The binder, a nanobody, covered a patch of β-strands and adjoining loops on the small subunit of 3-isopropylmalate dehydratase from Clostridia. On this surface, isoleucines and aromatic side chains lay among charged residues and exposed backbone groups. All structures and outcomes were computed, with each effect judged by comparing predicted interfaces rather than by measurement.

Target sequence: MVPIFRGKVWKFGDNVDTGQILPGQYLTLTDPHELAQHAMESIRPGFASLVQPGDLIVAGHNFGTGSSREHAAKALKYAGIAAVLAESIARIFFRNAFNIGMAAIPVKGISSMVTEGDWLEIDLHQGIVINLTTGRYISFAPLPSVMLAILAEGGIIPYTTKLLTQERGINV

Starting nanobody sequence: QVQLQESGGGLVQAGGSLRLSCAASGNPISLYIMGWYRQAPGKEREFVAAINTRDSAFYADSVKGRFTISRDNAKNTVYLQMNSLKPEDTAVYYCASLKYDYWGQGTQVTVSS

Predicted starting complex, target first:
Amino acid sequence: MVPIFRGKVWKFGDNVDTGQILPGQYLTLTDPHELAQHAMESIRPGFASLVQPGDLIVAGHNFGTGSSREHAAKALKYAGIAAVLAESIARIFFRNAFNIGMAAIPVKGISSMVTEGDWLEIDLHQGIVINLTTGRYISFAPLPSVMLAILAEGGIIPYTTKLLTQERGINV
Amino acid sequence: QVQLQESGGGLVQAGGSLRLSCAASGNPISLYIMGWYRQAPGKEREFVAAINTRDSAFYADSVKGRFTISRDNAKNTVYLQMNSLKPEDTAVYYCASLKYDYWGQGTQVTVSS
Repeated sequence: MVPIFRGKVWKFGDNVDTGQILPGQYLTLTDPHELAQHAMESIRPGFASLVQPGDLIVAGHNFGTGSSREHAAKALKYAGIAAVLAESIARIFFRNAFNIGMAAIPVKGISSMVTEGDWLEIDLHQGIVINLTTGRYISFAPLPSVMLAILAEGGIIPYTTKLLTQERGINV
Repeated sequence: QVQLQESGGGLVQAGGSLRLSCAASGNPISLYIMGWYRQAPGKEREFVAAINTRDSAFYADSVKGRFTISRDNAKNTVYLQMNSLKPEDTAVYYCASLKYDYWGQGTQVTVSS
């Protein structure tokens, strides 16, 4: 079942790159929980300690540009971010986020309808985001069904594991 | 296509209660996020309450604790129970299906002091 997200917004501007999401000095860390402690530390002091599970990021254009490494997406997910909504999202960041079970959703007009601390609800099946604080809402094109399935399983590895298990069960 | 029809508005004294109904025809309302909005004379339309497809509700701060949104899927109807009404609640109340931007015609609620 495709999740419905409801969470409090952390708002950022345009051109938030992977080095701003996770400073390059931490790229040698491999434990996602260690990465999470440093999420956004250069542009939002205290972010990692204040984020609650299920919180959302809203950003402007070009979110996640820079490195193709998945460290930035992992840092955000393991800090507790359930989804990123942005005017536009770098292609590699988009892929990395979904591969680890974090939604990254381009929504044209999202920046202008959201203030930091607002509550949003996102229904990926219907392709709608609602600002529950203000009542404003925007429709967006629903994601392809395979992307929603990957998200529902928690990422590409659990998704492909489930797929292979079902194929073996069918062949028995 | 959904058609929405509000009812249950009227004149009530401050502190009183009203229950608004939003009867839907066409597609089942269980498939949509449903909301209530209101508009007082000379003001912009404002959010009151919403209920998602899993029956989880959310309320504007100004009505939280006083109003309850619910739905009856068998009757294809959304309700707004309004308790402890104040003169500031006087407005035309609109039911909406948010994804497809379908709106009812509105029902007048007037709260006298």

Residues are numbered sequentially along each chain, not by an antibody scheme. At the outset, the binder's CDR2 loop met target Ile4, Arg6, Trp119, Glu121 and Leu132. CDR1 and CDR3 both reached target Gln126 and Ile130, and framework residues Tyr37 and Phe47 rested against target Gly135. Each trial was compared with the parent sequence, meaning the best design up to that point.

Trial 1 introduced A57P/Y100I, which was predicted to leave the nanobody binding the target far more tightly. In CDR2, Pro57 kept the backbone hydrogen bond that alanine had made to target Arg6. In CDR3, Ile100 grazed target Tyr137, whereas the tyrosine had made no lasting contact. The binder also shifted: Ile33 met target Glu121, Tyr37 hydrogen-bonded to the backbone of target Leu132, and Phe47 moved from target Gly135 to Thr133. In exchange, Leu31 let go of target Gln126, and Leu98 of target Tyr137. Proline may have stiffened CDR2, but neither mutation could be credited alone. The variant became the parent sequence.

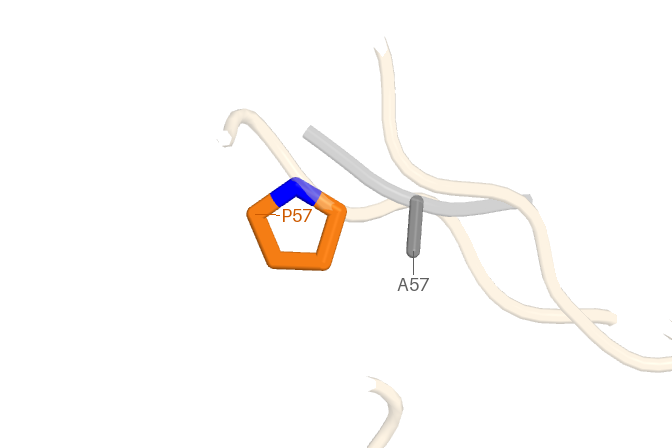
The A57P site, with the old side chain gray and the new one orange; target residues, blue in other close-ups, are too distant to be drawn. Only one of the repeated predictions is pictured each time, with dashes for its possible hydrogen bonds; the text goes by what most predictions agree on, which may be fewer bonds.

In trial 2, for the binder carrying D55G/F58Y, the modelled association was disfavored relative to the parent sequence. Position 55 in CDR2 made no persistent contact as either residue. Nearby, Phe58 had lain against target Arg6, Trp119 and Leu132, and tyrosine lost the contact with Trp119. The binder moved, giving up the contacts that Ile33, Tyr37 and Phe47 had just gained. The added hydroxyl was a plausible cause, although this pair could not establish that.

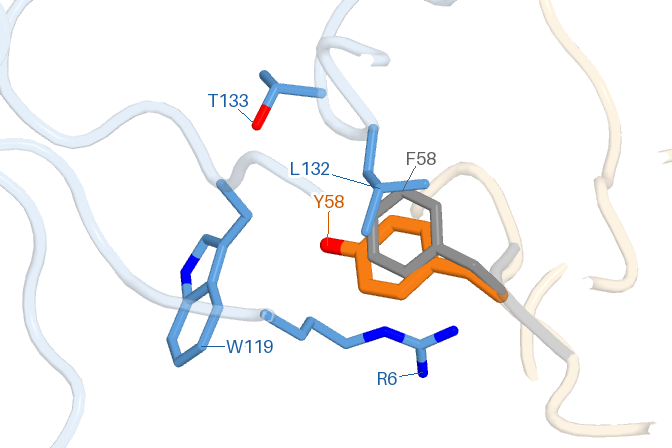
F58Y beside target Arg6, Trp119, Leu132 and Thr133, with the earlier binder laid onto the new pose.

Trial 3 tested N52F/K99W, and according to the prediction this variant bound far worse than the parent sequence. Asn52 in CDR2 had hydrogen-bonded to target Glu121, while Lys99 in CDR3 had hydrogen-bonded to target Gln126 and leaned on Ile128. The variant could not be placed reliably on the target. Bulky rings presumably suited one or both of these polar partners poorly.

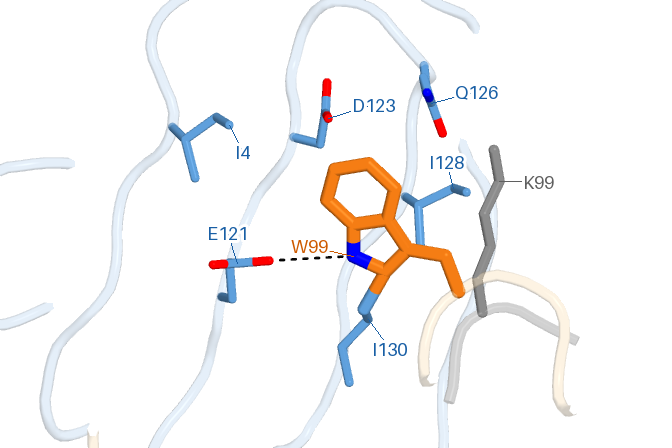
K99W among target residues including Glu121, Asp123, Gln126 and Ile128.

In trial 4, N52Q/F58V was expected to leave the binder holding the target much less tightly. No dependable binding arrangement emerged, so any explanation rested on the former contacts. Glutamine kept the amide that had faced target Glu121 but extended it by one carbon, and valine removed the broad ring that had reached target Trp119. Either could have spoiled the fit of CDR2.

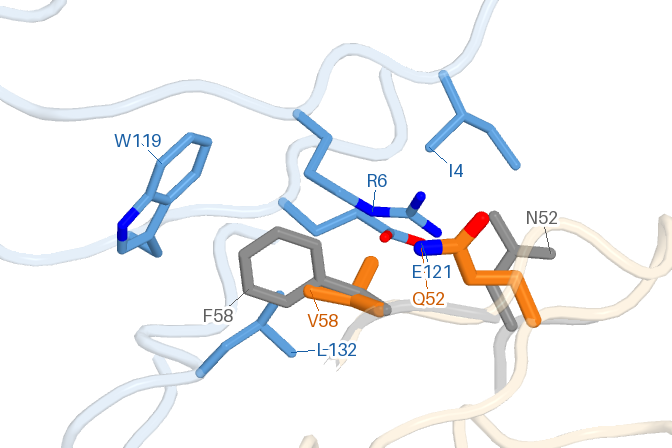
N52Q/F58V laid onto the earlier pose, near target Arg6, Trp119, Glu121 and Leu132.

For the binder carrying I33N/F58L in trial 5, the computed association was strongly disfavored. Ile33 in CDR1 had rested against target Glu121 and Ile130, and asparagine offered less nonpolar surface for that role. Leucine kept binder position 58 hydrophobic but lacked a flat aromatic face. The variant's placement was uncertain, and the two effects could not be separated.

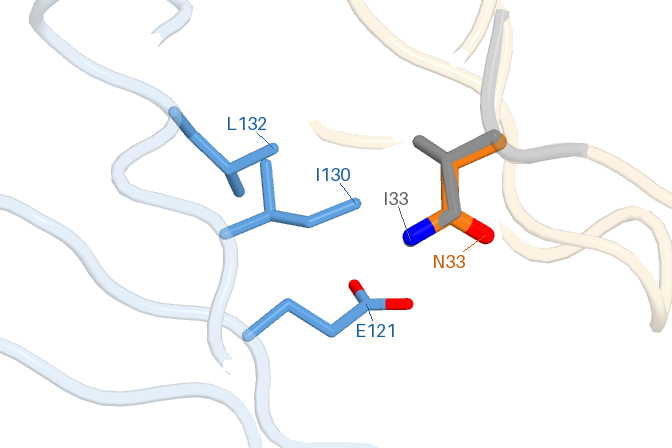
I33N laid onto the earlier pose, near target Glu121, Ile130 and Leu132.

In trial 6, the F58E/I100V variant was predicted to bind far worse than the parent sequence. It had no well-defined position on the target. Ile100 had only brushed target Tyr137, so shortening it seemed the smaller change. Glutamate at 58 might in principle have paired with target Arg6, but it also brought a charge to the nonpolar surfaces of target Trp119 and Leu132.

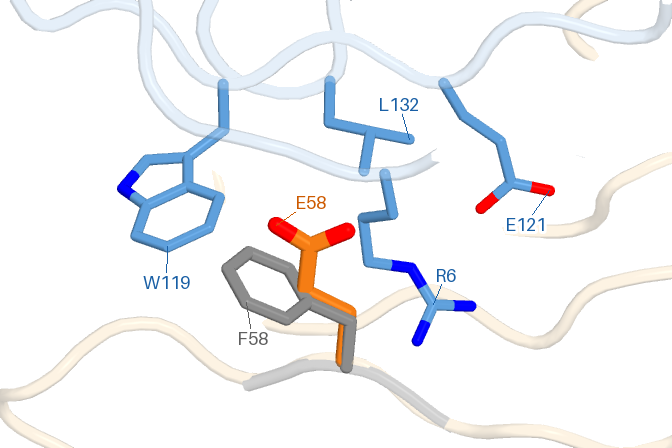
F58E laid onto the earlier pose, near target Arg6, Trp119, Glu121 and Leu132.

Trial 7 introduced P57S/D101K, which in the model left the nanobody binding far less tightly. Pro57 had bonded to target Arg6 through its backbone, and Asp101 in CDR3 had made only glancing contact with target Gly135 and Tyr137. These contacts did not explain why the variant lacked a reliable pose. A looser CDR2 and the charge reversal were both possible causes.

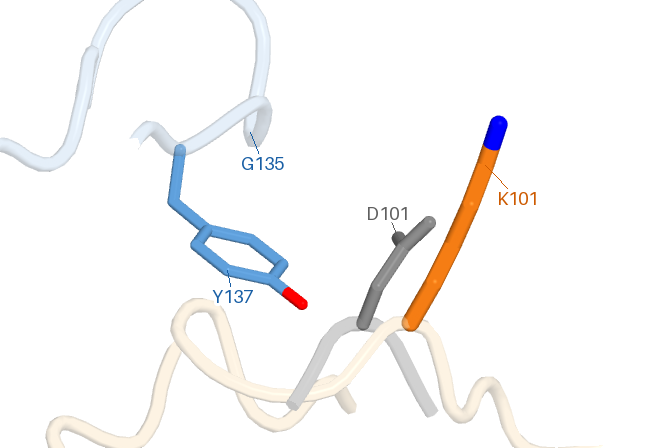
D101K laid onto the earlier pose, near target Gly135 and Tyr137.

With F58W/K99R in trial 8, the predicted association was heavily disfavored relative to the parent sequence. Both mutations preserved chemical class, yet no convincing complex formed. Tryptophan may have been too large for the site beside target Trp119, or arginine may have fitted less well than lysine against target Gln126 and Ile128.

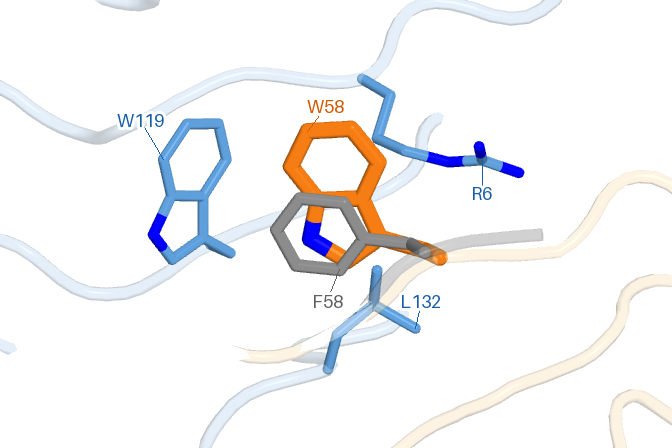
F58W beside target Arg6, Trp119 and Leu132.

Trial 9 made the single mutation S56G, and according to the prediction the variant bound far worse. Ser56 in CDR2 had held target Arg6 through both its backbone and its hydroxyl. Glycine removed the hydroxyl and allowed the loop more freedom, and the binder no longer settled into a clear pose. The loss could be assigned to this position, although hydrogen bonding and loop shape might both have contributed.

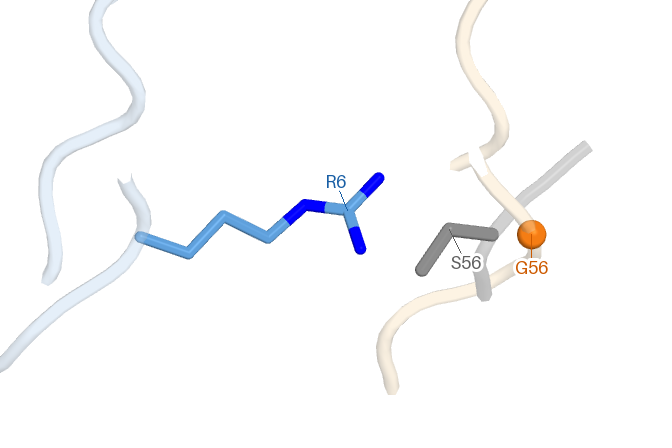
S56G beside target Arg6.

In trial 10, F58S alone was computed to leave the binder attached much less tightly. The variant could not be positioned with confidence. A small polar side chain presumably could not replace the ring that had spanned target Arg6, Trp119 and Leu132. Unlike the earlier pairs, this trial showed that a change at binder position 58 was enough to undo the modelled interface.

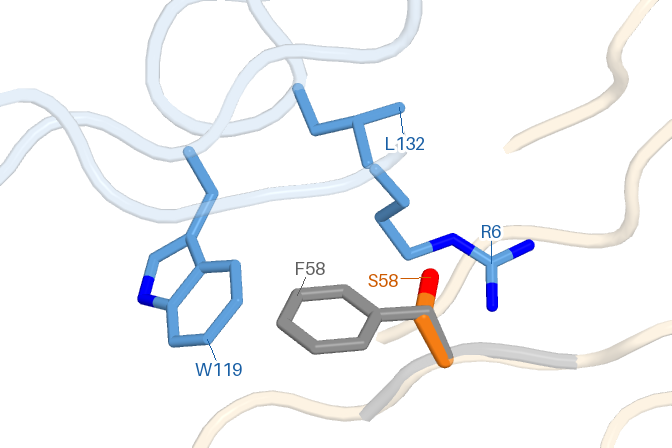
F58S laid onto the earlier pose, near target Arg6, Trp119 and Leu132.

For the binder carrying L98N/D101I in trial 11, the modelled association was strongly disfavored. Leu98 in CDR3 had covered target Ile130 and Gly135, while Asp101 had sat at the margin of the interface. No trustworthy pose remained. Putting an amide in place of a nonpolar contact seemed the likelier cause, but losing the aspartate might also have altered the loop.

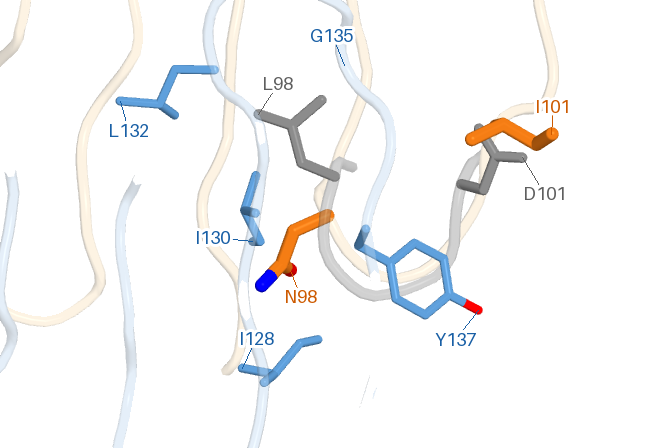
L98N/D101I laid onto the earlier pose, near target residues including Ile130, Gly135 and Tyr137.

Trial 12 tested F58Y by itself, and the variant was predicted to bind worse than the parent sequence. As in trial 2, tyrosine kept target Arg6 and Leu132 but lost Trp119, and the binder shifted away from the contacts gained in trial 1. Several starting contacts returned, including the hydrogen bond from the Leu31 backbone to target Gln126. One added hydroxyl thus sufficed to move the binder, without D55G.

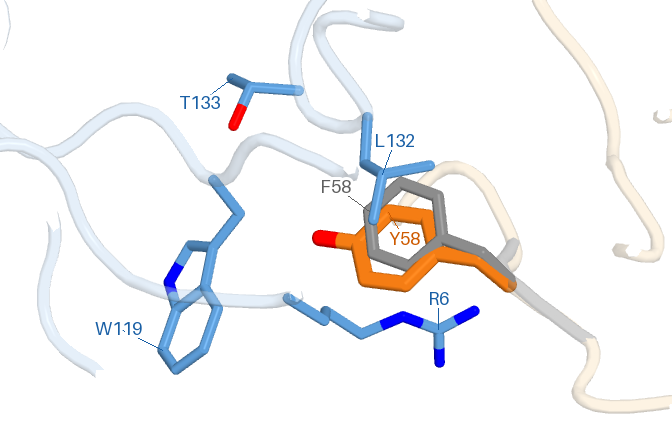
F58Y near target Arg6, Trp119, Leu132 and Thr133, with the earlier binder laid onto the new pose.

Trial 13 introduced L31S/R54L, which was expected to leave the nanobody binding more tightly. Position 31 in CDR1 had no stable contact before or after. In CDR2, Leu54 lay against target Ile4, as arginine had done. An uncharged, nonpolar side chain was plausibly a better partner for isoleucine, although a contribution from Ser31 could not be excluded. Both mutations entered the parent sequence.

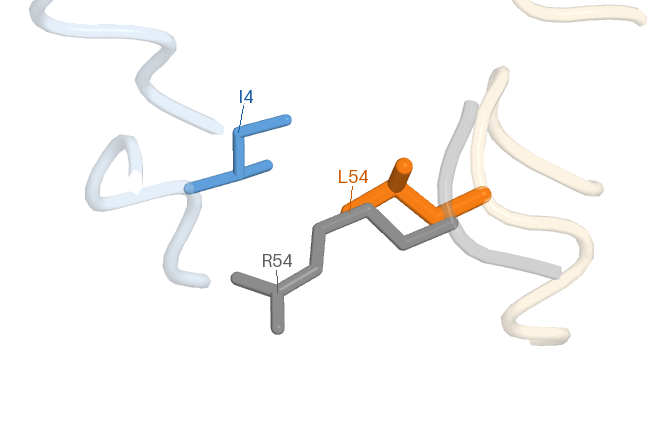
R54L beside target Ile4.

In trial 14, for the binder carrying I33T, the predicted association was favored over the updated parent sequence. Isoleucine had simply pressed against target Glu121 and Ile130. Threonine kept the Ile130 contact and hydrogen-bonded to Glu121, while binder Asn52 eased away from that glutamate. With a methyl group and a hydroxyl on one branched side chain, threonine apparently suited this boundary between nonpolar and charged surface. The mutation was carried forward.

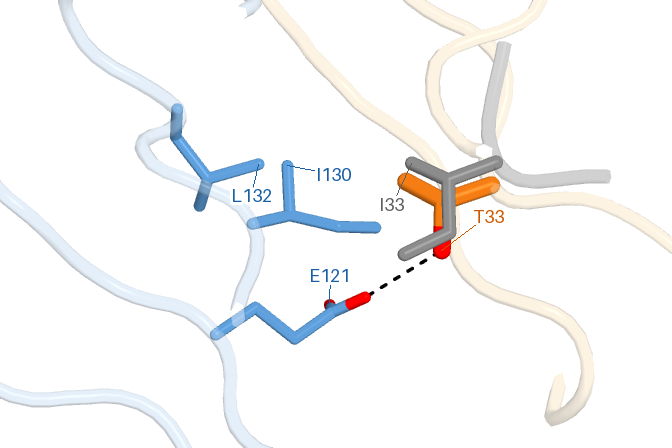
I33T beside target Glu121, Ile130 and Leu132.

Trial 15 tested L54I, and according to the prediction this variant bound about as well as the parent sequence. Isoleucine only skimmed target Ile4, where leucine had made fuller contact, which suggested some tolerance for side-chain shape at this position. Leu54 was retained.

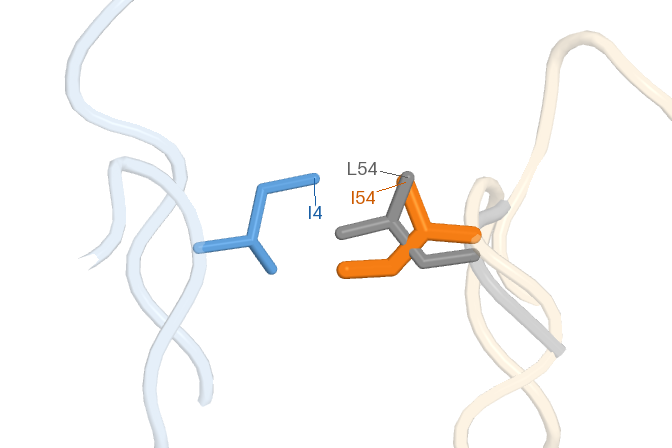
L54I beside target Ile4.

In trial 16, T53P/S56G was computed to leave the nanobody binding far less tightly. Pro53 in CDR2 settled against target Ile4, which threonine had scarcely reached. Gly56 kept the backbone hydrogen bond to target Arg6, but the side-chain bond was gone. The result agreed with trial 9 and pointed to the serine hydroxyl, although proline might have carried a cost of its own.

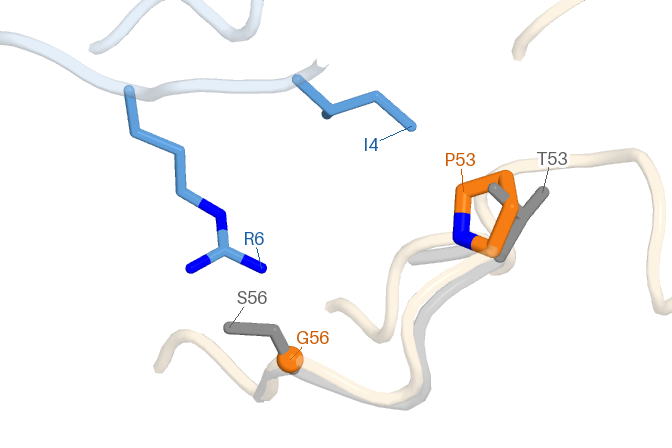
T53P/S56G beside target Ile4 and Arg6.

For the binder carrying N52L/F58L in trial 17, the modelled association was heavily disfavored. Asn52 had by then made only light contact with target Ile4, Arg6 and Glu121, whereas Phe58 still lay against target Arg6, Trp119 and Leu132. The variant found no credible placement. Loss of the ring was the likelier reason, though F58L was never tested alone.

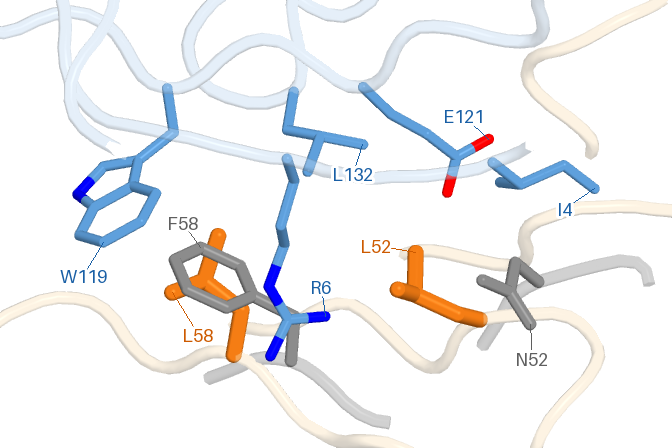
N52L/F58L near target Ile4, Arg6, Trp119, Glu121 and Leu132.

The best design overall came from trial 14 and carried L31S/I33T/R54L/A57P/Y100I. Its interface was modelled with confidence, and it was predicted to bind far better than the starting nanobody.

Final nanobody sequence: QVQLQESGGGLVQAGGSLRLSCAASGNPISSYTMGWYRQAPGKEREFVAAINTLDSPFYADSVKGRFTISRDNAKNTVYLQMNSLKPEDTAVYYCASLKIDYWGQGTQVTVSS

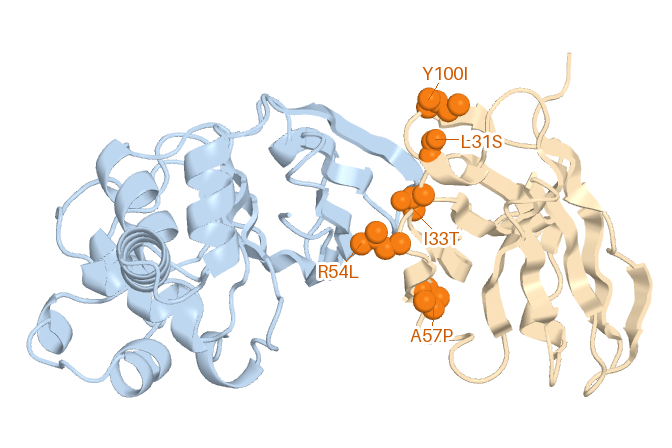
The final complex, with the target pale blue, the binder pale orange and the side chains that differ from the start as orange spheres.

Taken together, the predictions favored a CDR2 closely fitted around target Arg6. They called for serine at binder position 56 to hydrogen-bond with that arginine, and phenylalanine at 58 to span target Arg6, Trp119 and Leu132. They also favored threonine at binder position 33, where one small side chain served both target Glu121 and Ile130. Each of these preferences was supported by a single mutation. Proline at 57 and a nonpolar residue at 54, facing target Ile4, came with improvements only as members of pairs, and leucine and isoleucine served about equally at 54.

The remaining interface came from CDR3 and the framework. Leu98 supplied nonpolar contact with target Ile130, and Lys99 lay along target Ile128 while hydrogen-bonding to Gln126 and, through its backbone, to Tyr137. The binder's aromatic Tyr37, Phe47 and Trp103, which were never varied, covered the target stretch from Leu132 to Gly135.

The predictions argued most clearly against glycine at 56 and against replacing Phe58, even with tyrosine. On the less direct evidence of paired mutations, they also disfavored larger residues at 52, a polar residue at 98, bulkier residues at 99 and replacement of Asp101.